User: What surface of the target does this binder cover?

Model: The target is a cupin from Pseudomonadota. The binder covers its partly helical N-terminal stretch and a patch of strands and loops, using three helices and a C-terminal tail. Every structure and effect described here comes from computer prediction, not measurement.

User: The target sequence is: MKYRKMLLSTLLFTSLAMAEGVEVQPAATQSVTAGDARYFSGNVTVSSRFQRPSPARVGGGVVTFAPAARTAWHTHPLGQTLLVTSGSGWVQEWGKPARKIAAGDTVWIAPKVKHWHGASVQQGMSHLAISEQLEGETVTWMEKVADRDYPR

The starting binder is: QTLEEVAAQTDDVMALREADIAAGNSAPEPIRKALRKRGAKTQDLLYELKKEAKKSGDKEALAEIQSLEKGLHAVIVEFKGPPAYI

Co-folded model of the target and the binder:
Amino acid sequence: MKYRKMLLSTLLFTSLAMAEGVEVQPAATQSVTAGDARYFSGNVTVSSRFQRPSPARVGGGVVTFAPAARTAWHTHPLGQTLLVTSGSGWVQEWGKPARKIAAGDTVWIAPKVKHWHGASVQQGMSHLAISEQLEGETVTWMEKVADRDYPR
Amino acid sequence: QTLEEVAAQTDDVMALREADIAAGNSAPEPIRKALRKRGAKTQDLLYELKKEAKKSGDKEALAEIQSLEKGLHAVIVEFKGPPAYI
């Protein structure tokens, strides 16, 4: 039949987001994965990932940083929104002073602005990150933030 | 574009991703980026066909389109490369 039986097993493994109504993914079913060491310094985990189907372009997740942990420098083609959910940390635009952020803060990073974000040295931080894809791309990762450049 | 044409485009994207997996995810980044772009365009085409199938009441076409959407979404989610959206 025309529905290609091989695709069914792949679909079951990777996404439930194709439902036509309201869908709840309970917290107990969420995976927590380590941040890729190529793009993060220190202990970073990612959870609560989501990616919405066409015509939406939005996705995101919750990123949790141990003290002093942070992203590398990076850009997003359509910008990025952060909502800090706990702790304290930093966001910094390339060429500008780092800005402190704390639980309750929202952060807007404009399209193609080179930046990083992460926890303070004193306290870990978690934030929701939301961004959108443009023609299949969501992020361009760049160099790590060296300890000497990380604010204290 | 017709459902048959878009289904073939969907199958092409999925087959190329499967080949890259079989080769240990070794395709050069320009090739992978082009394939992600093709995947995103194909998702838009499937969405437009889905709107037409719903409007016309064509339940067989709708089921085929939804199956293609699920397959393509899964391939694209796994194929985005470096940590996406973060």
């Amino acid at each position: 039949m025309k529905y290609r039986k091989m695709l069914l097993s792949t679909l079951l493994f990777t996404s439930l987001a194709m439902a036509e109504g309201v869908e709840v993914q309970p917290a107990a079913t969420q995976s927590v994965t380590a941040g890729d060491a190529r793009y993060f310094s220190g202990n970073v985990t990612v959870s609560s990932r989501f990616q919405r189907p066409s015509p939406a372009r939005v996705g995101g997740g919750v990123v949790t940083f141990a003290p002093a942990a942070r992203t590398a420098w990076h850009t997003h083609p359509l910008g990025q929104t952060l909502l800090v959910t706990s702790g304290s940390g930093w966001v910094q635009e390339w060429g500008k002073p780092a800005r402190k952020i704390a639980a309750g803060d929202t952060v807007w990073i404009a399209p193609k602005v080179k930046h990083w974000h992460g926890a303070s040295v004193q306290q870990g931080m978690s934030h929701l990150a939301i961004s959108e894809q443009l023609e299949g791309e969501t992020v361009t990762w760049m160099e790590k933030v060296a300890d000497r450049d990380y604010p204290r | 574009q017709t459902l048959e044409e878009v289904a073939a485009q969907t199958d092409d994207v999925m087959a190329l991703r499967e080949a890259d997996i079989a080769a240990g995810n070794s395709a050069p980044e320009p090739i992978r980026k082009a394939l992600r772009k093709r995947g995103a365009k194909t998702q838009d085409l499937l969405y437009e066909l889905k709107k037409e199938a719903k409007k016309s009441g064509d339940k067989e076409a709708l089921a085929e389109i939804q199956s293609l959407e699920k397959g393509l979404h899964a391939v694209i989610v796994e194929f985005k490369g470096p940590p996406a959206y973060i």

The best design so far serves as the baseline. Take A to S at position 74, in helix 3, where alanine has no steady target contact. In the model, does this tighten or loosen the complex?

Model: Neither; the modelled complex is about as tight. Serine rests against the target's T14, apparently adding too little to matter.

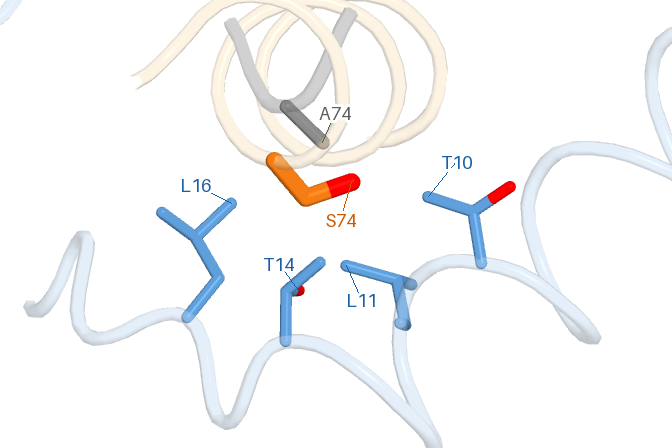
A to S at position 74 near the target's L11 and T14, with the old side chain gray, the new one orange and target residues blue. These views use one predicted model apiece and draw its polar contacts as dashes; the text counts only contacts that most of the models share.

User: The tail's Y85 hydrogen-bonds to the target's Q51, S131 and T138 and lies against V58, G59 and E132. Is Y to R at position 85 a stronger binder?

Model: No, it is predicted to be weaker. The model finds no reliable placement for this mutant. A flexible, charged chain is probably a poor substitute for the ring.

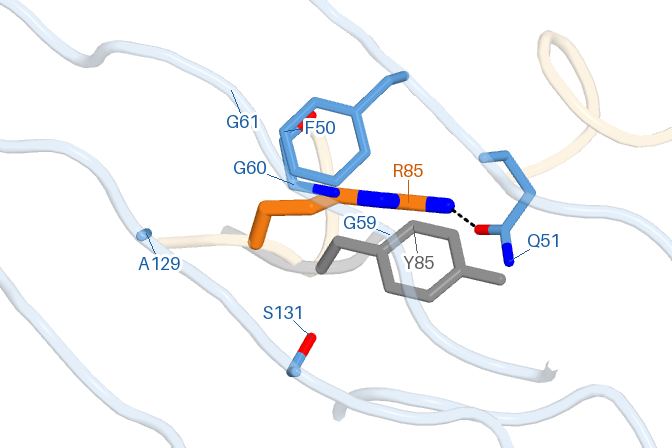
Y to R at position 85, with the target's Q51, G59 and S131.

User: D11, in helix 1, forms a salt bridge with the target's R4. Would you expect D to R at position 11 to help engagement?

Model: No, predicted engagement seems unaffected. Arginine finds no steady partner, so that salt bridge appears dispensable.

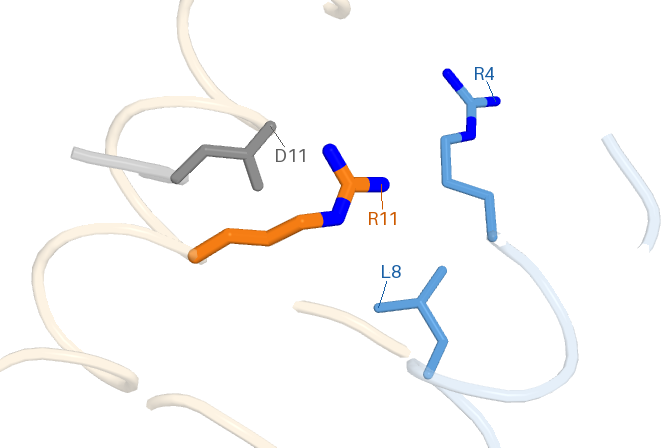
D to R at position 11, with the target's R4 and L8.

User: K70, in helix 3, touches the target's L11 and M18. Evaluate K to R at position 70: better, worse or equivalent?

Model: Equivalent, by prediction. Arginine keeps M18 and trades L11 for S15, so either long, positive side chain seems to serve.

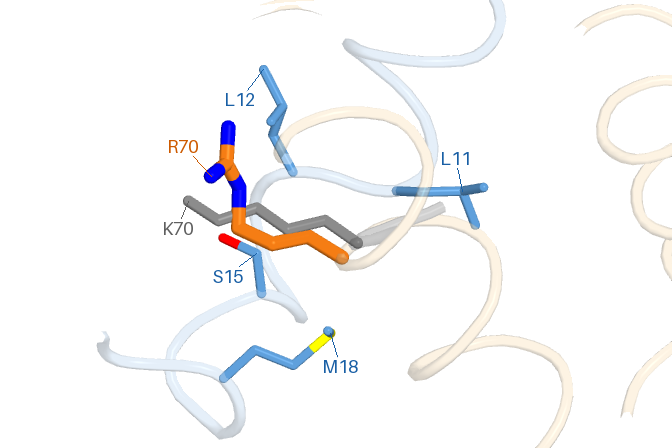
K to R at position 70, with the target's L11, S15 and M18.

User: E64, in helix 3, rests on the target's Y3 and shares a backbone hydrogen bond with it. Does E to I at position 64 bind less or more avidly?

Model: Far more avidly in the prediction, and this mutant becomes the baseline. Isoleucine still lies against Y3, without the hydrogen bond. A hydrocarbon side chain probably suits that aromatic ring better than a carboxylate does. Elsewhere, the binder's H73 gains contact with P53 and a hydrogen bond to the Q51 backbone, while its K37 loses a salt bridge to E135.

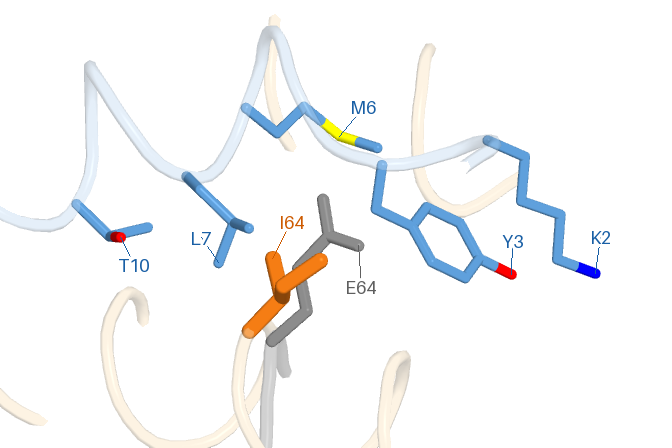
E to I at position 64, with the target's Y3, M6 and L7.

User: In this baseline, Y85 sits among the target's Q51, G59, S131 to Q133 and T138, with backbone hydrogen bonds to Q80 and S131. Before I order Y to F at position 85, does it bind better or worse?

Model: Worse; predicted binding drops sharply. Phenylalanine keeps the packing and adds V58, but the bond to Q80 disappears. Since only the hydroxyl is removed, the site seems to need that polar tip as well as a ring.

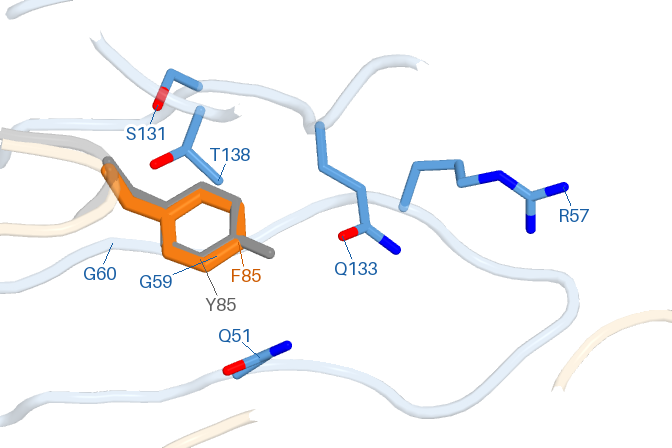
Y to F at position 85, with the target's Q51, G59, S131 and T138.

User: E60, in helix 3, touches the target's Y3. Does E to D at position 60 tighten or loosen the modelled complex?

Model: Neither; it is essentially unchanged. The shorter aspartate no longer reaches Y3 steadily, suggesting that this contact contributes little.

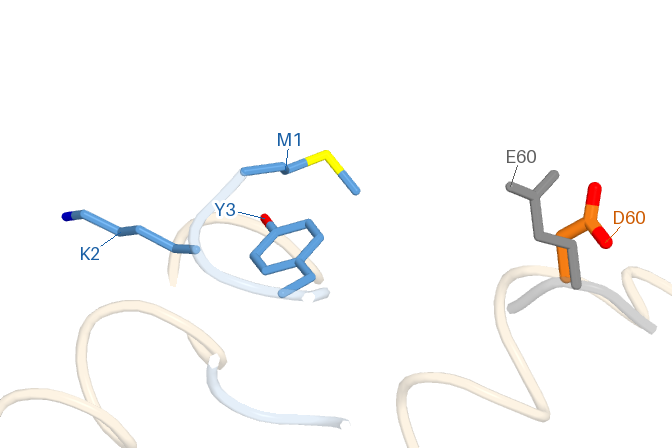
D replacing E at position 60, with the target's K2 and Y3.

User: E69, also in helix 3, lies against the target's M18. Is E to Q at position 69 a stronger binder than the baseline?

Model: No, it is predicted to be much weaker. Glutamine still touches M18, so local contacts do not explain the drop. Removing the charge may shift the binder, whose R36 and Y47 lose packing against E137 and S54 respectively.

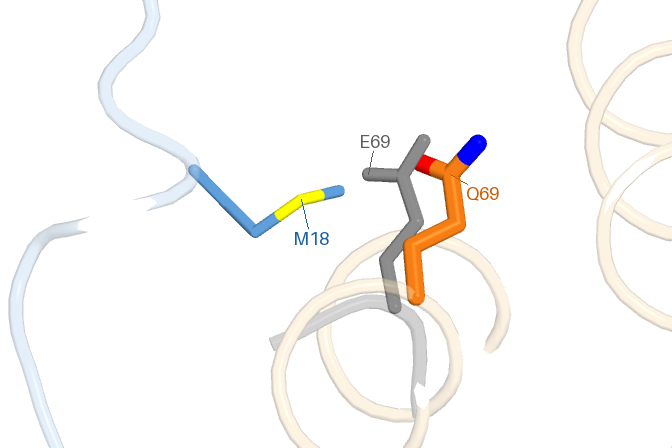
E to Q at position 69, with the target's M18.

User: The binder's L3, in helix 1, nestles against the target's Y3 and M6. Would you expect L to F at position 3 to help?

Model: No, the model suggests it should greatly hinder engagement. Phenylalanine holds neither contact. The rigid ring probably fits poorly where leucine sits, although both are hydrophobic.

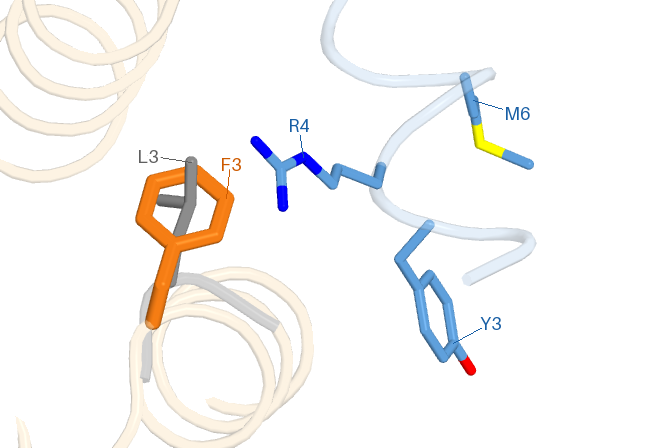
L to F at position 3, with the target's Y3, R4 and M6.

User: R36, in helix 2, lies on the target's G136 and E137 and forms a salt bridge with the latter. Evaluate R to K at position 36.

Model: A much worse binder, by prediction. Lysine keeps both contacts and the salt bridge, so the cause is unclear. Arginine's broad guanidinium group may hold this loop in a way that a single amine cannot.

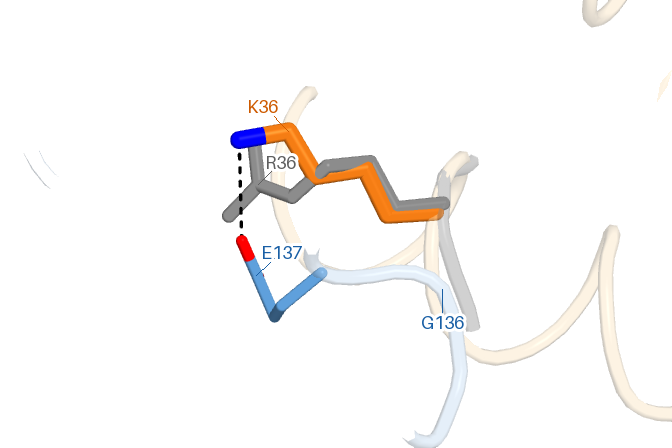
R to K at position 36, with the target's G136 and E137.

User: Back to Y85, in its site by the target's Q51, G59 and S131. Does Y to Q at position 85 bind less or more avidly?

Model: Far less avidly, the model predicts, and the mutant has no trustworthy bound arrangement. Polarity without a ring seems insufficient. Together with arginine and phenylalanine, this points to a need for both features of tyrosine.

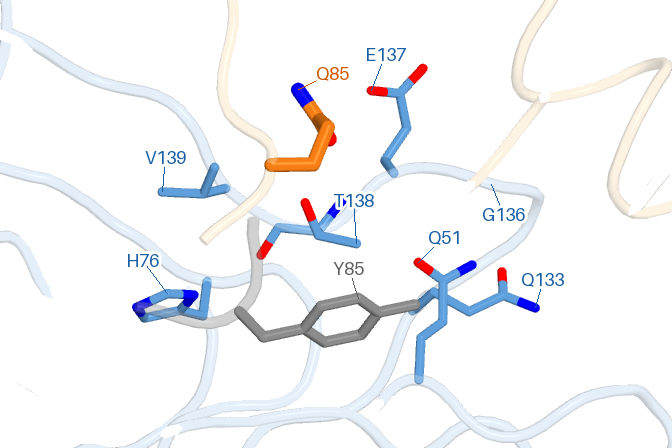
Y to Q at position 85, with the mutant laid onto the earlier design's pose near the target's Q51, Q133 and T138.

User: The binder's E4, in helix 1, touches the target's M6. I'm considering ordering E to N at position 4. Better or worse?

Model: Worse; computed binding falls steeply. Asparagine keeps M6 and even adds a hydrogen bond to the backbone of the target's K2, while the binder's R36 loses its packing on G136 and E137. Asparagine's poor helix-forming tendency may be responsible, though the contacts do not establish that.

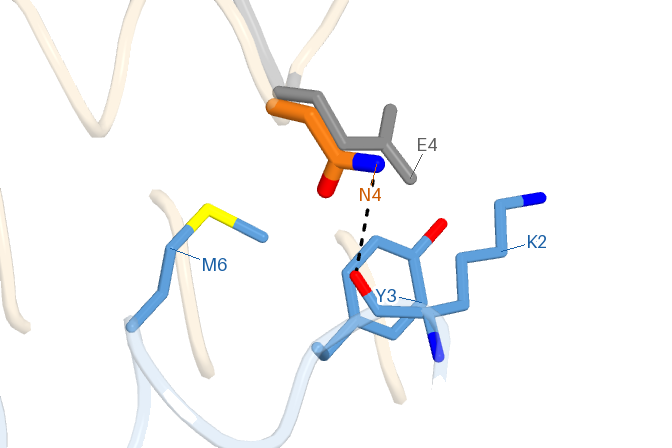
E to N at position 4, with the target's K2, Y3 and M6.

User: H73, in helix 3, touches the target's M18, Q51 and P53 and hydrogen-bonds to the Q51 backbone. Does H to F at position 73 tighten or loosen the modelled complex?

Model: It loosens the modelled complex. Phenylalanine retains Q51 and P53 but loses M18 and the hydrogen bond. Histidine's ring nitrogens probably supply a polar link that a hydrocarbon ring cannot.

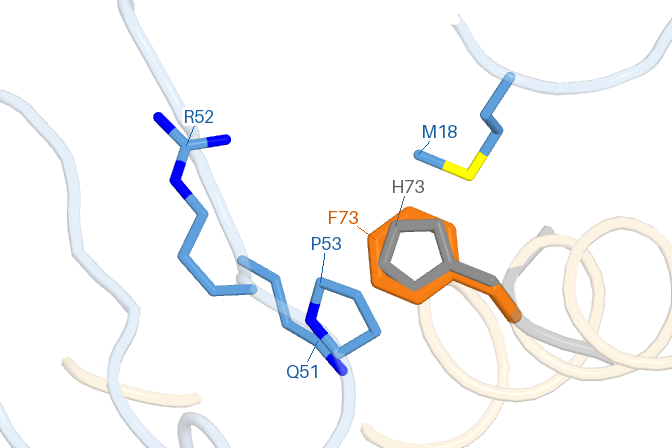
H to F at position 73, with the target's M18, Q51 and P53.

User: P82, in the tail, rests on the target's V46 and R49. Is P to Q at position 82 a stronger binder?

Model: No, far weaker in the prediction. Glutamine touches Y39 instead, and the binder's H73 loses M18 and P53. Proline's rigidity may help keep the tail in register.

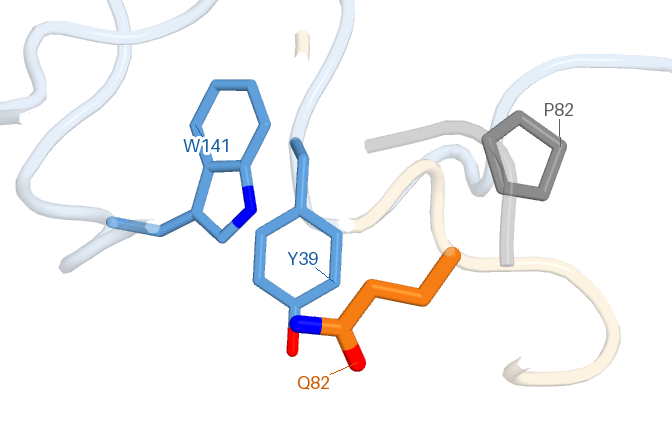
P to Q at position 82, with the old binder laid onto the new pose near the target's Y39 and W141.

User: D44, in helix 2, hydrogen-bonds to the target's S54 and forms a salt bridge with R57. Would you expect D to S at position 44 to help?

Model: No, it is expected to hinder engagement. Serine only grazes S54, and the salt bridge is gone. The carboxylate's ability to serve both partners is the likely difference.

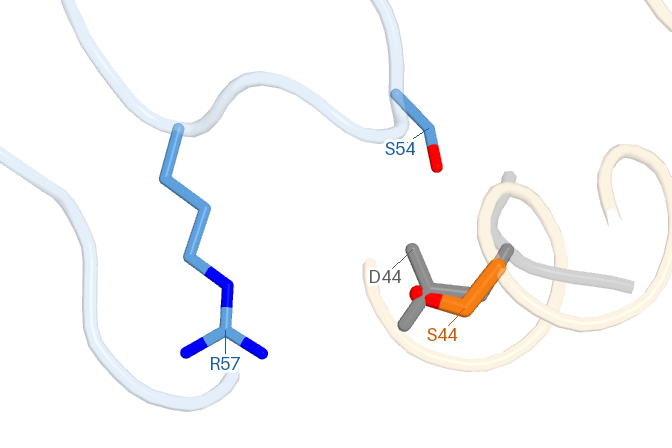
D to S at position 44, with the target's S54 and R57.

User: P83, in the tail, lies against the target's Y39 and W141. Evaluate P to Y at position 83.

Model: A much better binder by prediction, and it becomes the baseline, keeping I64. Tyrosine leaves W141 but contacts the target's T33, G35, D36, Y39, F40 and V46, and hydrogen-bonds to the backbone of A34 and D36. The ring probably fills space that proline cannot, while its hydroxyl finds polar partners.

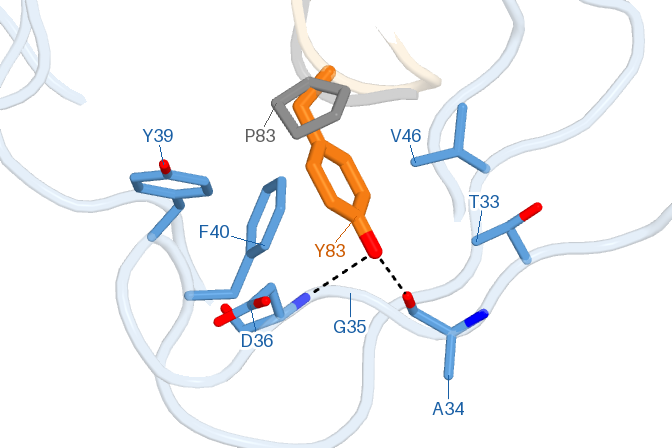
P to Y at position 83, with the target's A34, D36, Y39, F40 and V46.

User: A40, in helix 2, now touches the target's E135. Does A to Y at position 40 bind less or more avidly than this baseline?

Model: Much less avidly in the model. Tyrosine reaches S54, Q133 and G136, but the binder's D44 loses its salt bridge to R57, and its Y47 loses S54. The bulk probably pushes existing pairings apart.

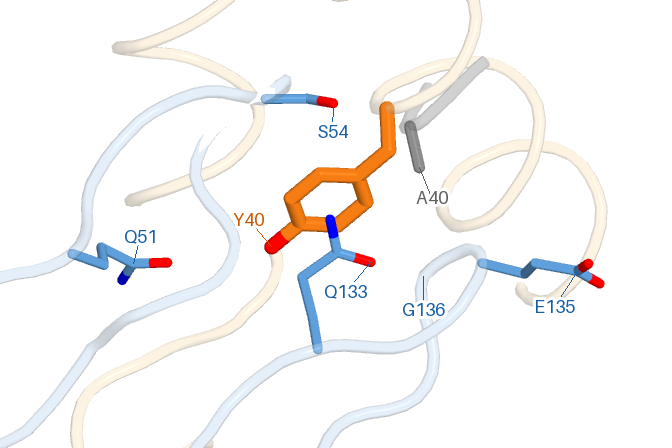
A to Y at position 40, with the target's S54, Q133, E135 and G136.

User: In this baseline, E4 only brushes the target's K2 and Y3. If I order E to R at position 4, is binding better or worse?

Model: Neither; predicted binding is about the same. Arginine makes no steady contact, so negative charge seems unnecessary here. Arginine suits helices better than asparagine, which could explain their different outcomes, although the baselines also differ.

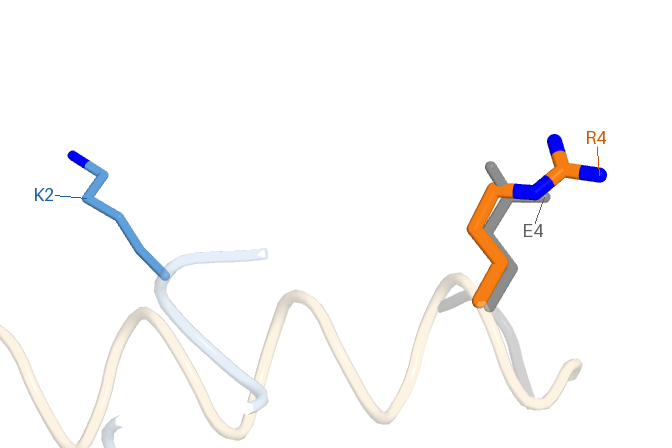
E to R at position 4, with the target's K2.

User: Which design comes out best, and what does this target want?

Model: The best carries E to I at position 64 and P to Y at position 83, and is predicted to bind far better than the start.

Its sequence is: QTLEEVAAQTDDVMALREADIAAGNSAPEPIRKALRKRGAKTQDLLYELKKEAKKSGDKEALAIIQSLEKGLHAVIVEFKGPYAYI

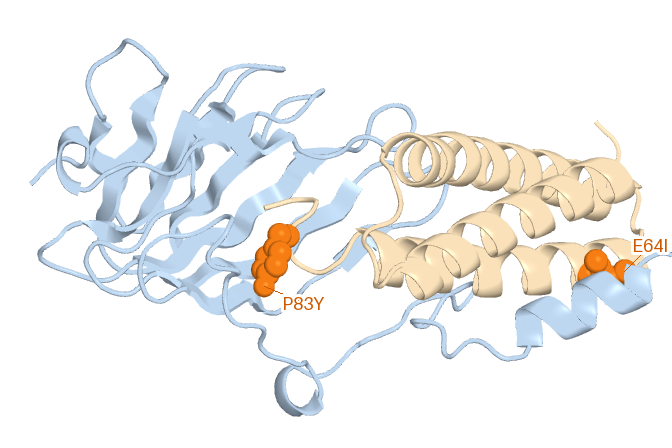
The whole final complex, with the target pale blue, the binder pale orange and the side chains that differ from the start as orange spheres.

The predictions favor a tail with proline at 82 and tyrosines at 83 and 85, each tyrosine offering a ring and a hydroxyl. Against the target's N-terminal stretch, they favor aliphatic side chains, leucine at 3 and isoleucine at 64. Along the helices, they favor arginine at 36 for the target's E137, aspartate at 44 for its S54 and R57, glutamate at 69, and histidine at 73 for its Q51 backbone.

Binder positions 11, 60, 70 and 74 tolerate the replacements tried, and position 4 accepts arginine but not asparagine. The predictions argue against bulky rings at 3 and 40, and against assuming that a similar side chain is safe at 36, 69 or 85.